Nanobody variants against ribosomal protein uL24

The target was uL24, a protein of the large ribosomal subunit, from an unclassified Planctomycetota bacterium. Its binding site lay mostly on beta strands, where a small hydrophobic patch was flanked by charged side chains and an accessible stretch of backbone.

Target sequence: MKFKRGDKVVVIAGNNKGANGEILLVDRENGRVIVDGVNLRWKHRKSTDPQNPKGERVQEACSVHASNVMLLDPSTGKGTRKRPSSEG

Starting nanobody (VHH) sequence: QWQLVESGGGLVQAGGSLRLSCTASGFTISEYLTGWYRQTAGNEREWVAFILTKGVFIYADSVKGRFTISRDNAKNTVYLQMNSLKPEDTAVYYCAAGRYHDGQDFDYWGQGTPVTVSS

In silico complex, binder last:
């Protein structure tokens, strides 16, 4: 299944199974996608400003395999293999 | 008019650092998924790093730990701090911005700023 930015999807396998969100980026070469709110990891970010040496906690999103997601059917709330008609 | 303007590219030796800037005019950059692609001659553009409207960061595996994306909302600017540069980072770097639900491509692209990393 080919995905694009803006597709609403549900994760159907793996540690993020059941999560849903919007596709933000597609990595076609590796068959992976970035889904909003899915597969997040907290990281500490060092300050690059010597006048403000305090770092911060930030979130990074990691990609998931496209085979682990399915288009979300907004009328049923379930995954679908068919792309519904959408209006921009 | 809507614009994205990149700056900060140049020639640097391997192991060096550069900071790219991308300033938006005509729209508020924090309302967009914004970040960087890069392109080598004869290849498709590849994404590098992005920042979401919610402040979540995304990095390509090839740059994790070396590149840091940040945003200064007061200056309407996104930065890419590139450390520990390698010759394979040589590319034209493009800033891109897009709204959620905009389909497959980004709405706005900068002109590109060349980066050359010599060995």
């Amino acid at each position: 299944m080919k995905f694009k930015r803006g597709d609403k999807v549900v994760v159907i396998a793996g540690n993020n199974k059941g999560a849903n969100g919007e596709i933000l980026l597609v990595d076609r070469e590796n068959g992976r996608v970035i889904v909003d709110g899915v597969n997040l990891r907290w990281k500490h970010r060092k300050s690059t400003d010597p006048q403000n040496p305090k770092g911060e906690r930030v979130q990074e999103a990691c990609s998931v395999h496209a085979s682990n997601v399915m288009l979300l059917d907004p009328s049923t709330g379930k995954g679908t293999r068919k792309r519904p008609s959408s209006e921009g | 008019q809507w614009q994205l303007v990149e700056s900060g590219g140049g020639l640097v030796q391997a192991g060096g650092s550069l900071r790219l800037s991308c300033t938006a005019s005509g729209f508020t950059i924090s309302e967009y998924l914004t970040g960087w692609y890069r392109q080598t001659a004869g290849n498709e553009r590849e994404w590098v790093a992005f920042i979401l409207t919610k402040g979540v960061f995304i990095y390509a595996d090839s740059v994790k730990g070396r590149f840091t994306i940040s945003r200064d909302n007061a200056k309407n600017t996104v930065y890419l701090q590139m450390n520990s540069l390698k010759p394979e980072d040589t590319a034209v770097y493009y800033c891109a911005a897009g709204r959620y639900h905009d389909g497959q491509d980004f709405d706005y692209w900068g002109q590109g700023t060349p980066v050359t990393v010599s060995s």

All structures and binding outcomes described here were computed, and none was measured. Residues are numbered sequentially along each chain, without an antibody numbering scheme.

In the starting model, the binder's CDR2 lay along target V58 to A61, its CDR3 reached target K4, R5 and E22, and several of its side chains covered the patch formed by target L24, L25 and I34. Each mutant was compared with the parent sequence, meaning the best design up to that point.

F106W enlarged a CDR3 phenylalanine that rested against target R5 and L25. Predicted affinity decreased. The mutant could not be placed reliably on the target, so its contacts were unknown, but the larger indole ring may have been hard to fit between those residues.

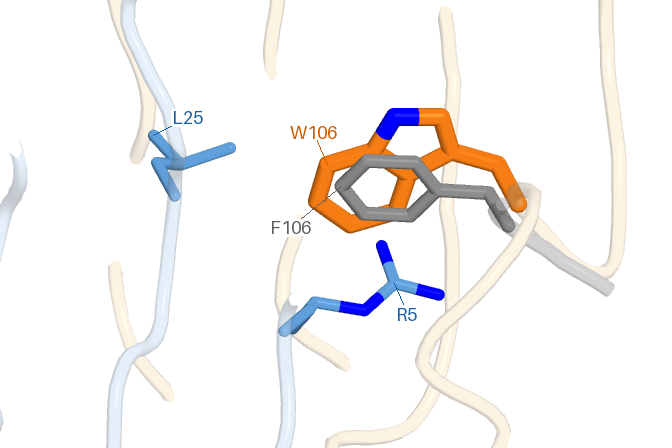
Binder mutation F106W is shown beside target R5 and L25, with the old side chain in gray, the new one in orange and target residues in blue. These views use one predicted model apiece and draw its polar contacts as dashes; the text counts only contacts that most of the models share.

T53S+D102S changed one residue in CDR2 and one in CDR3, neither in steady contact with the target. This mutant was predicted to bind far more tightly and became the parent sequence. S53 still made no steady contact, and S102 only grazed target R5 and G6. Elsewhere, binder G55 gained a backbone hydrogen bond with target Q59, and binder L52 and I58 gained packing on target I34 and A61, respectively. Binder K54 lost its salt bridge to target D36, and binder V56 left target E60 and A61. Removing a carboxylate may have let CDR3 settle more favorably, although the effects of the two mutations could not be separated.

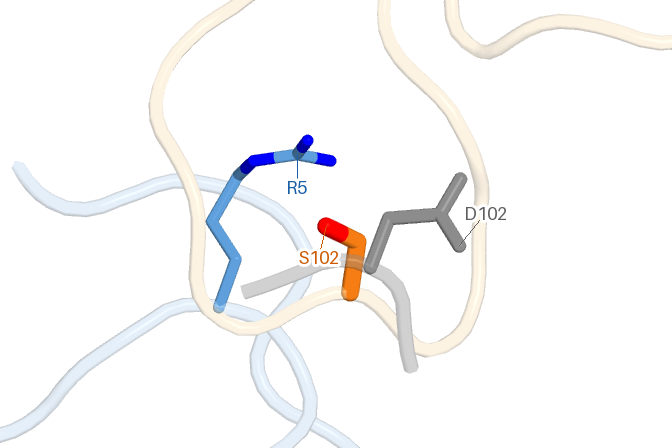
Binder mutation D102S is shown with target R5.

G98A added a methyl group to a CDR3 glycine that lightly touched target R5. The mutant scored below the parent sequence. A98 made the same faint contact, which left the result unexplained; the loop may have needed a backbone shape that glycine adopts more easily.

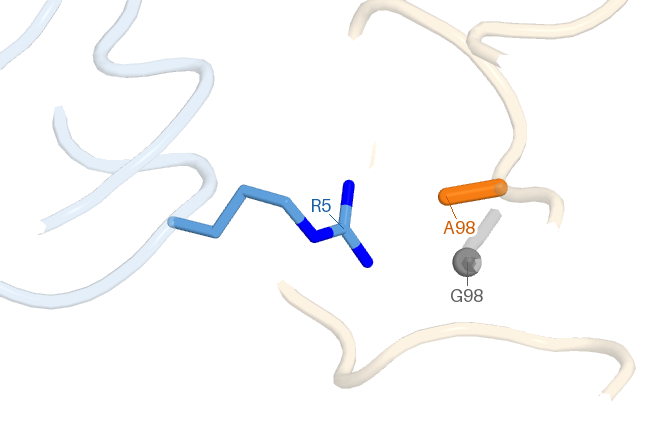
Binder mutation G98A is shown with target R5.

H101F+F106L altered two CDR3 contacts. H101 had packed against target E22 and hydrogen-bonded to it through both backbone and side chain, while F106 had lain on target L25. Predicted affinity decreased sharply, and no dependable model of the complex emerged. Phenylalanine cannot make histidine's side-chain hydrogen bonds, a plausible cost beside a glutamate, but the loss of the ring at 106 could also have contributed.

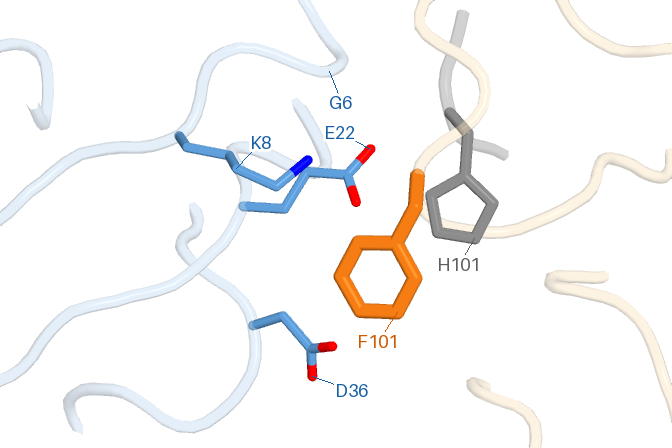
Binder mutation H101F is shown among target G6, K8, E22 and D36.

S102D+Q104D put two acidic residues into CDR3, where S102 had brushed target R5 and G6 and Q104 had made a backbone hydrogen bond to R5. The pair scored far below the parent sequence. D104 formed a salt bridge with target R28, and D102 barely reached R5. However, binder L33 and F106 came off target L24 and L25, respectively, and binder G55 lost its bond to target Q59. The new charge pair apparently did not make up for the weaker coverage of the hydrophobic patch.

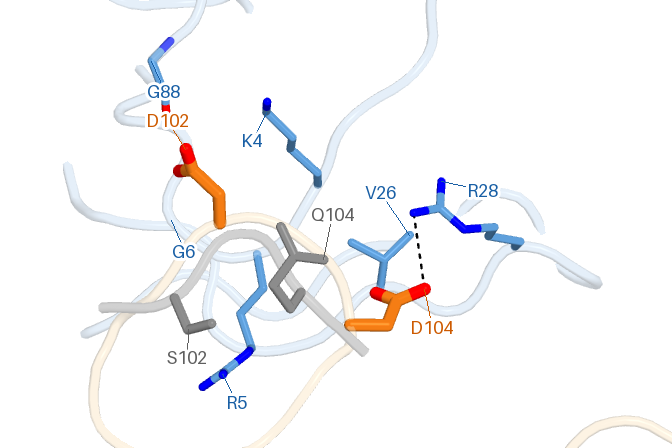
Binder mutations S102D+Q104D are shown with target K4, R5, G6, V26, R28 and G88.

H101Y changed only the histidine that bonded to and packed against target E22. The mutant was predicted to bind far more weakly, and its position on the target was uncertain. Tyrosine is longer than histidine and carries its polar group farther out, so it may have suited the space beside E22 poorly.

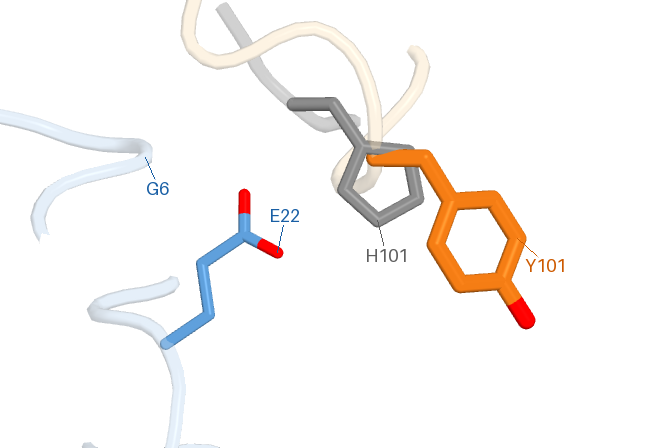
Binder mutation H101Y is shown with target G6 and E22.

L33G removed the CDR1 side chain that leaned on target L24. A large decrease in predicted affinity followed, with no trustworthy pose to inspect. Glycine probably left a gap over the hydrophobic patch and may also have loosened the binder's backbone.

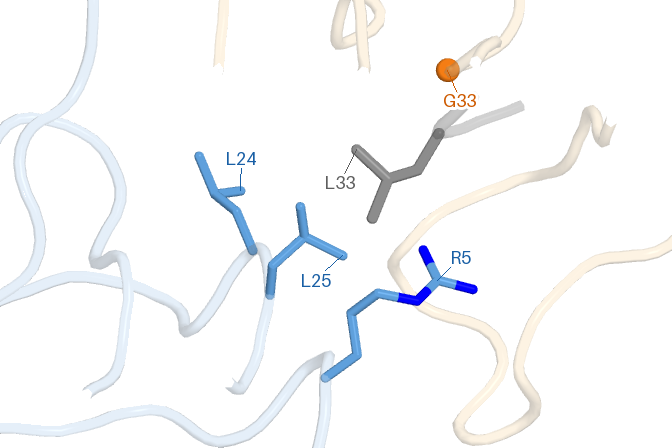
Binder mutation L33G is shown with target R5, L24 and L25.

F50W+G55N changed two CDR2 residues, of which F50 had packed against target L25 and G55 had shared a backbone hydrogen bond with target Q59. The mutant scored far below the parent sequence. Both interactions persisted, and N55 added packing on target V58, so the contacts did not account for the drop. Crowding by tryptophan and backbone strain from replacing glycine were both possible.

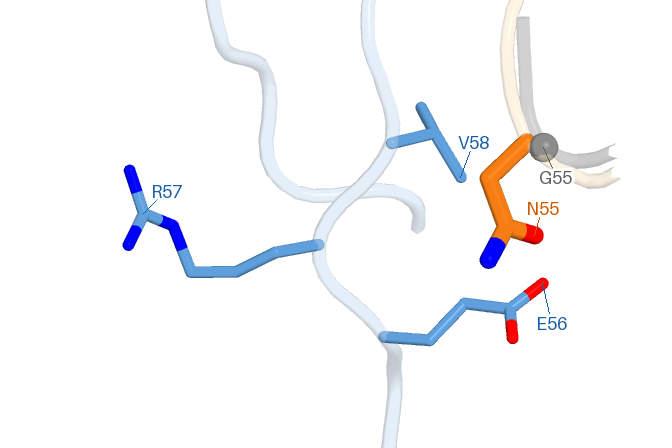
Binder mutation G55N is shown with target E56, R57 and V58.

Y100M+Q104R replaced the CDR3 tyrosine lying on target L24 and the glutamine whose backbone bonded to target R5. Predicted affinity decreased. R104 kept the backbone bond, but M100 made no steady contact with the target. Losing the ring's packing was a likely cost, though an added positive charge in a loop that bound target R5 may also have been unfavorable.

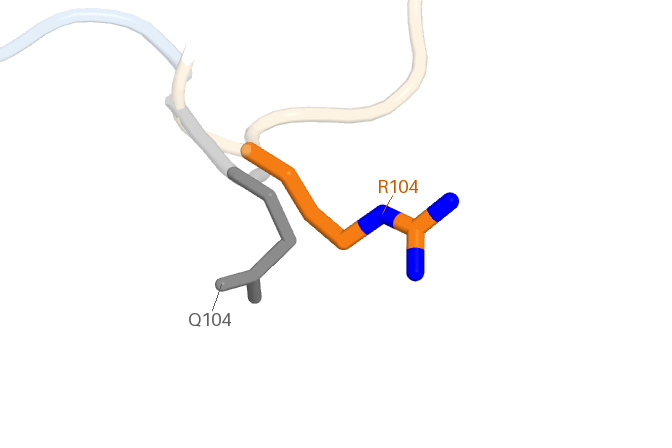
Binder mutation Q104R is shown with the parent binder laid onto the mutant's pose and no target residue near enough to draw.

L33V+F50T shortened the binder side chains that covered target L24 and L25, respectively. This mutant was predicted to bind much more weakly and gave no reliable pose. Two short, beta-branched residues probably could not cover the leucines as the originals had, though the share of each was unknown.

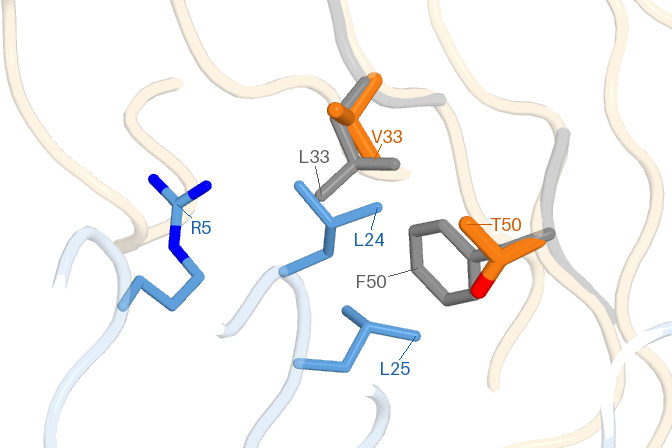
Binder mutations L33V+F50T are shown laid onto the parent's pose, with target R5, L24 and L25.

I29S+I58V combined a change at a CDR1 residue that had no steady target contact with the trimming of a CDR2 isoleucine that touched target I34, A61 and C62. Predicted affinity increased, and both mutations were carried forward. S29 remained out of contact, while binder V58 kept target I34 and A61 but no longer packed on C62. Binder framework residue W47 gained packing on target I34 and a hydrogen bond to the backbone of target V26. The smaller valine may have let the framework approach more closely, although an indirect effect of I29S could not be excluded.

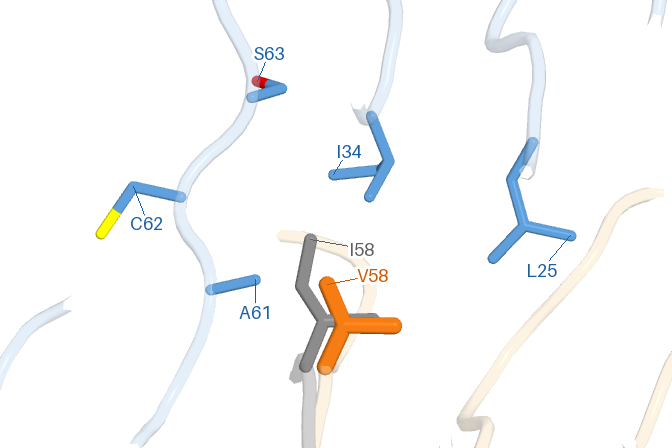
Binder mutation I58V is shown with target L25, I34, A61, C62 and S63.

H101N+G103S changed the histidine paired with target E22 and a CDR3 glycine that skimmed target R5 and G6. The mutant scored about level with the parent sequence and was not kept. N101 retained the backbone bond to E22 and added a hydrogen bond to target K8, while S103 lightly touched target K4 and R5. Binder V56 regained target E60 and A61 as binder G55 lost its bond to target Q59. A compact polar residue at 101 seemed able to trade one hydrogen-bond partner for another.

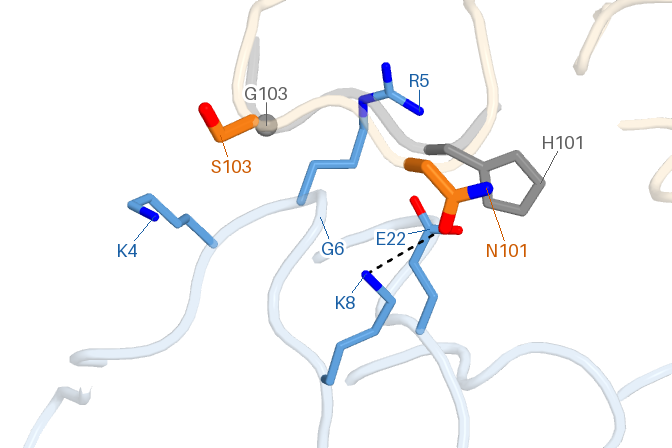
Binder mutations H101N+G103S are shown with target K4, R5, G6, K8 and E22.

V58M+Y59N changed neighbors in CDR2. Binder V58 had sat against target I34 and A61, and Y59 had hydrogen-bonded to target R45 and packed on target E60. The mutant was predicted to bind more weakly. M58 reached target L24, L25 and I34, but N59 had no steady contact. Binder V56 and F57 gained packing along target Q59 to A61, and the binder's G55 bond was lost. The missing tyrosine contacts may have outweighed the added packing, or methionine may have displaced the strand.

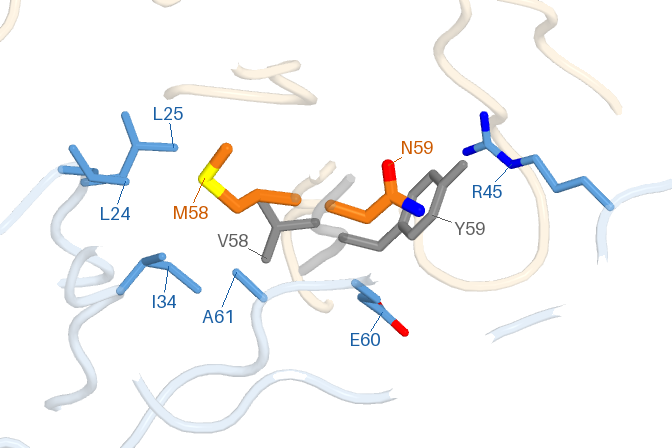
Binder mutations V58M+Y59N are shown with target L24, L25, I34, R45, E60 and A61.

F57L+H101Y again replaced the histidine at target E22, together with a CDR2 phenylalanine that packed on target R45 and V58 and paired its backbone with target Q59 and A61. Predicted affinity decreased. L57 kept the backbone pairing and target V58 but lost R45. The hydrogen bonds from binder Y59 and G55 also disappeared, although binder V56 and T68 gained packing. Y101 kept the backbone bond to E22, packed on target E22 and D36, and hydrogen-bonded to D36. Tyrosine could therefore be accommodated in this background, but without the side-chain bond to E22. Either that change or the weaker hold on R45 could have been responsible.

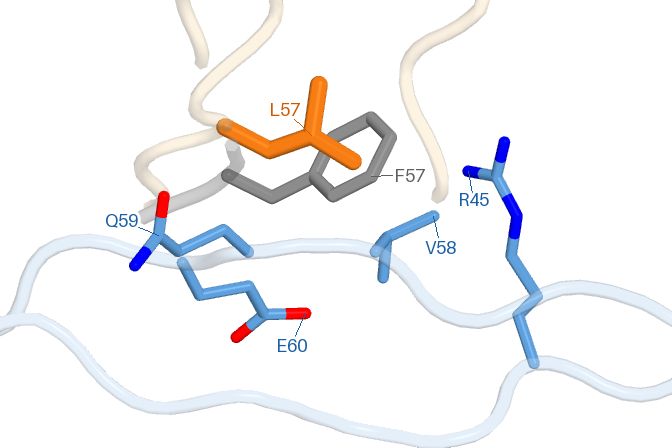
Binder mutation F57L is shown with target R45, V58, Q59 and E60.

F50W+R99N enlarged the binder ring on target L25 and replaced a CDR3 arginine in marginal contact with target R5. The mutant scored far below the parent sequence and could not be positioned with confidence. Both mutants containing F50W had now fared badly, which suggested limited room over L25, although neither tested it alone.

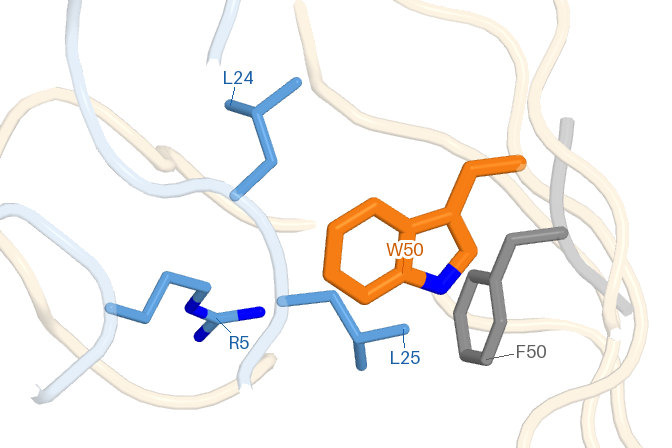
Binder mutation F50W is shown with target R5, L24 and L25.

L33V+F57L reduced the leucine on target L24 and the phenylalanine on target R45 and V58. The pair was predicted to bind more weakly. V33 scarcely reached L24, and L57 again kept its backbone pairing while losing R45. Binder V56 gained packing, but binder G55, Y59 and H101 lost hydrogen bonds to target Q59, R45 and E22, respectively. The Y59 bond vanished in both F57L mutants, suggesting that the phenyl ring helped hold R45 in place.

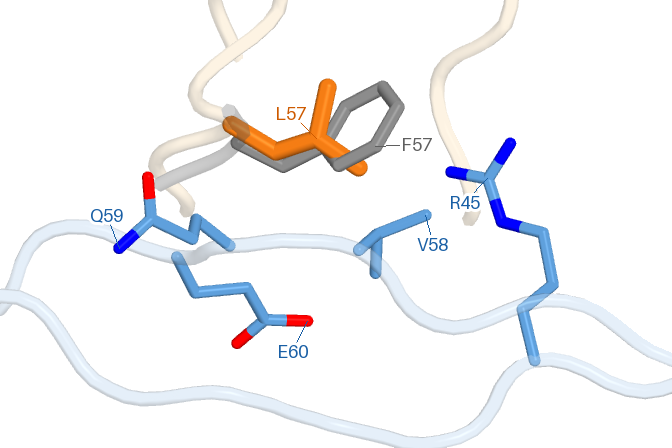
Binder mutation F57L is shown beside target R45, V58, Q59 and E60.

L52T put a smaller, more polar residue in place of a CDR2 leucine that packed on target L24 and I34. Predicted affinity increased, and the mutation was kept. T52 only grazed L24, binder V58 exchanged target A61 for L25, and binder V56 gained target E60 and A61. The binder's G55 bond and the packing of H101 on target E22 were lost, though H101 kept its hydrogen bonds. Less bulk at 52 may have allowed neighboring residues to seat better, since threonine itself contributed little contact.

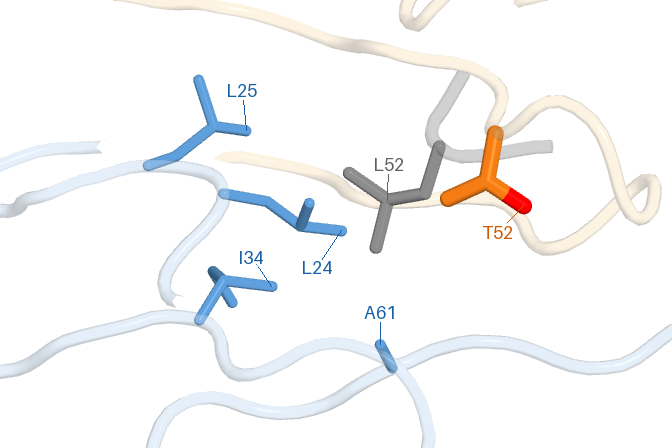
Binder mutation L52T is shown with target L24, L25, I34 and A61.

The best design overall carried I29S+L52T+T53S+I58V+D102S. It was predicted to bind far more tightly than the starting nanobody, and its interface was modelled with confidence.

Final sequence: QWQLVESGGGLVQAGGSLRLSCTASGFTSSEYLTGWYRQTAGNEREWVAFITSKGVFVYADSVKGRFTISRDNAKNTVYLQMNSLKPEDTAVYYCAAGRYHSGQDFDYWGQGTPVTVSS

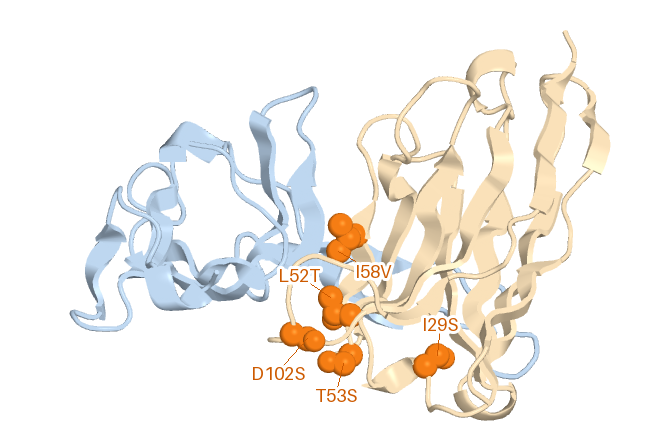
The final complex is shown with the target in pale blue, the binder in pale orange and the side chains that differ from the start as orange spheres.

Taken together, the predictions favored closely fitted hydrophobic cover for target L24, L25 and I34, supplied by binder L33, W47, F50, V58 and Y100. More bulk was not consistently useful, since threonine was preferred to leucine at 52 and valine at 58 was part of an improved pair. Beside the patch, the favored designs paired the backbone of binder F57 with target Q59 and A61 and held target R45 with the aromatic residues F57 and Y59. The backbone bond from binder G55 was dispensable.

In CDR3, the predictions favored backbone hydrogen bonds from binder R99, Q104 and D105 to target R5, along with glycine at 98, serine at 102 and phenylalanine at 106. Position 101 did best with a compact polar residue facing target E22, either histidine or possibly asparagine. Single mutations argued against alanine at 98, tyrosine at 101, tryptophan at 106 and removal of the side chain at 33. With less certainty, paired mutations argued against resizing F50, giving up the rings at 57, 59 or 100, and placing aspartates at both 102 and 104.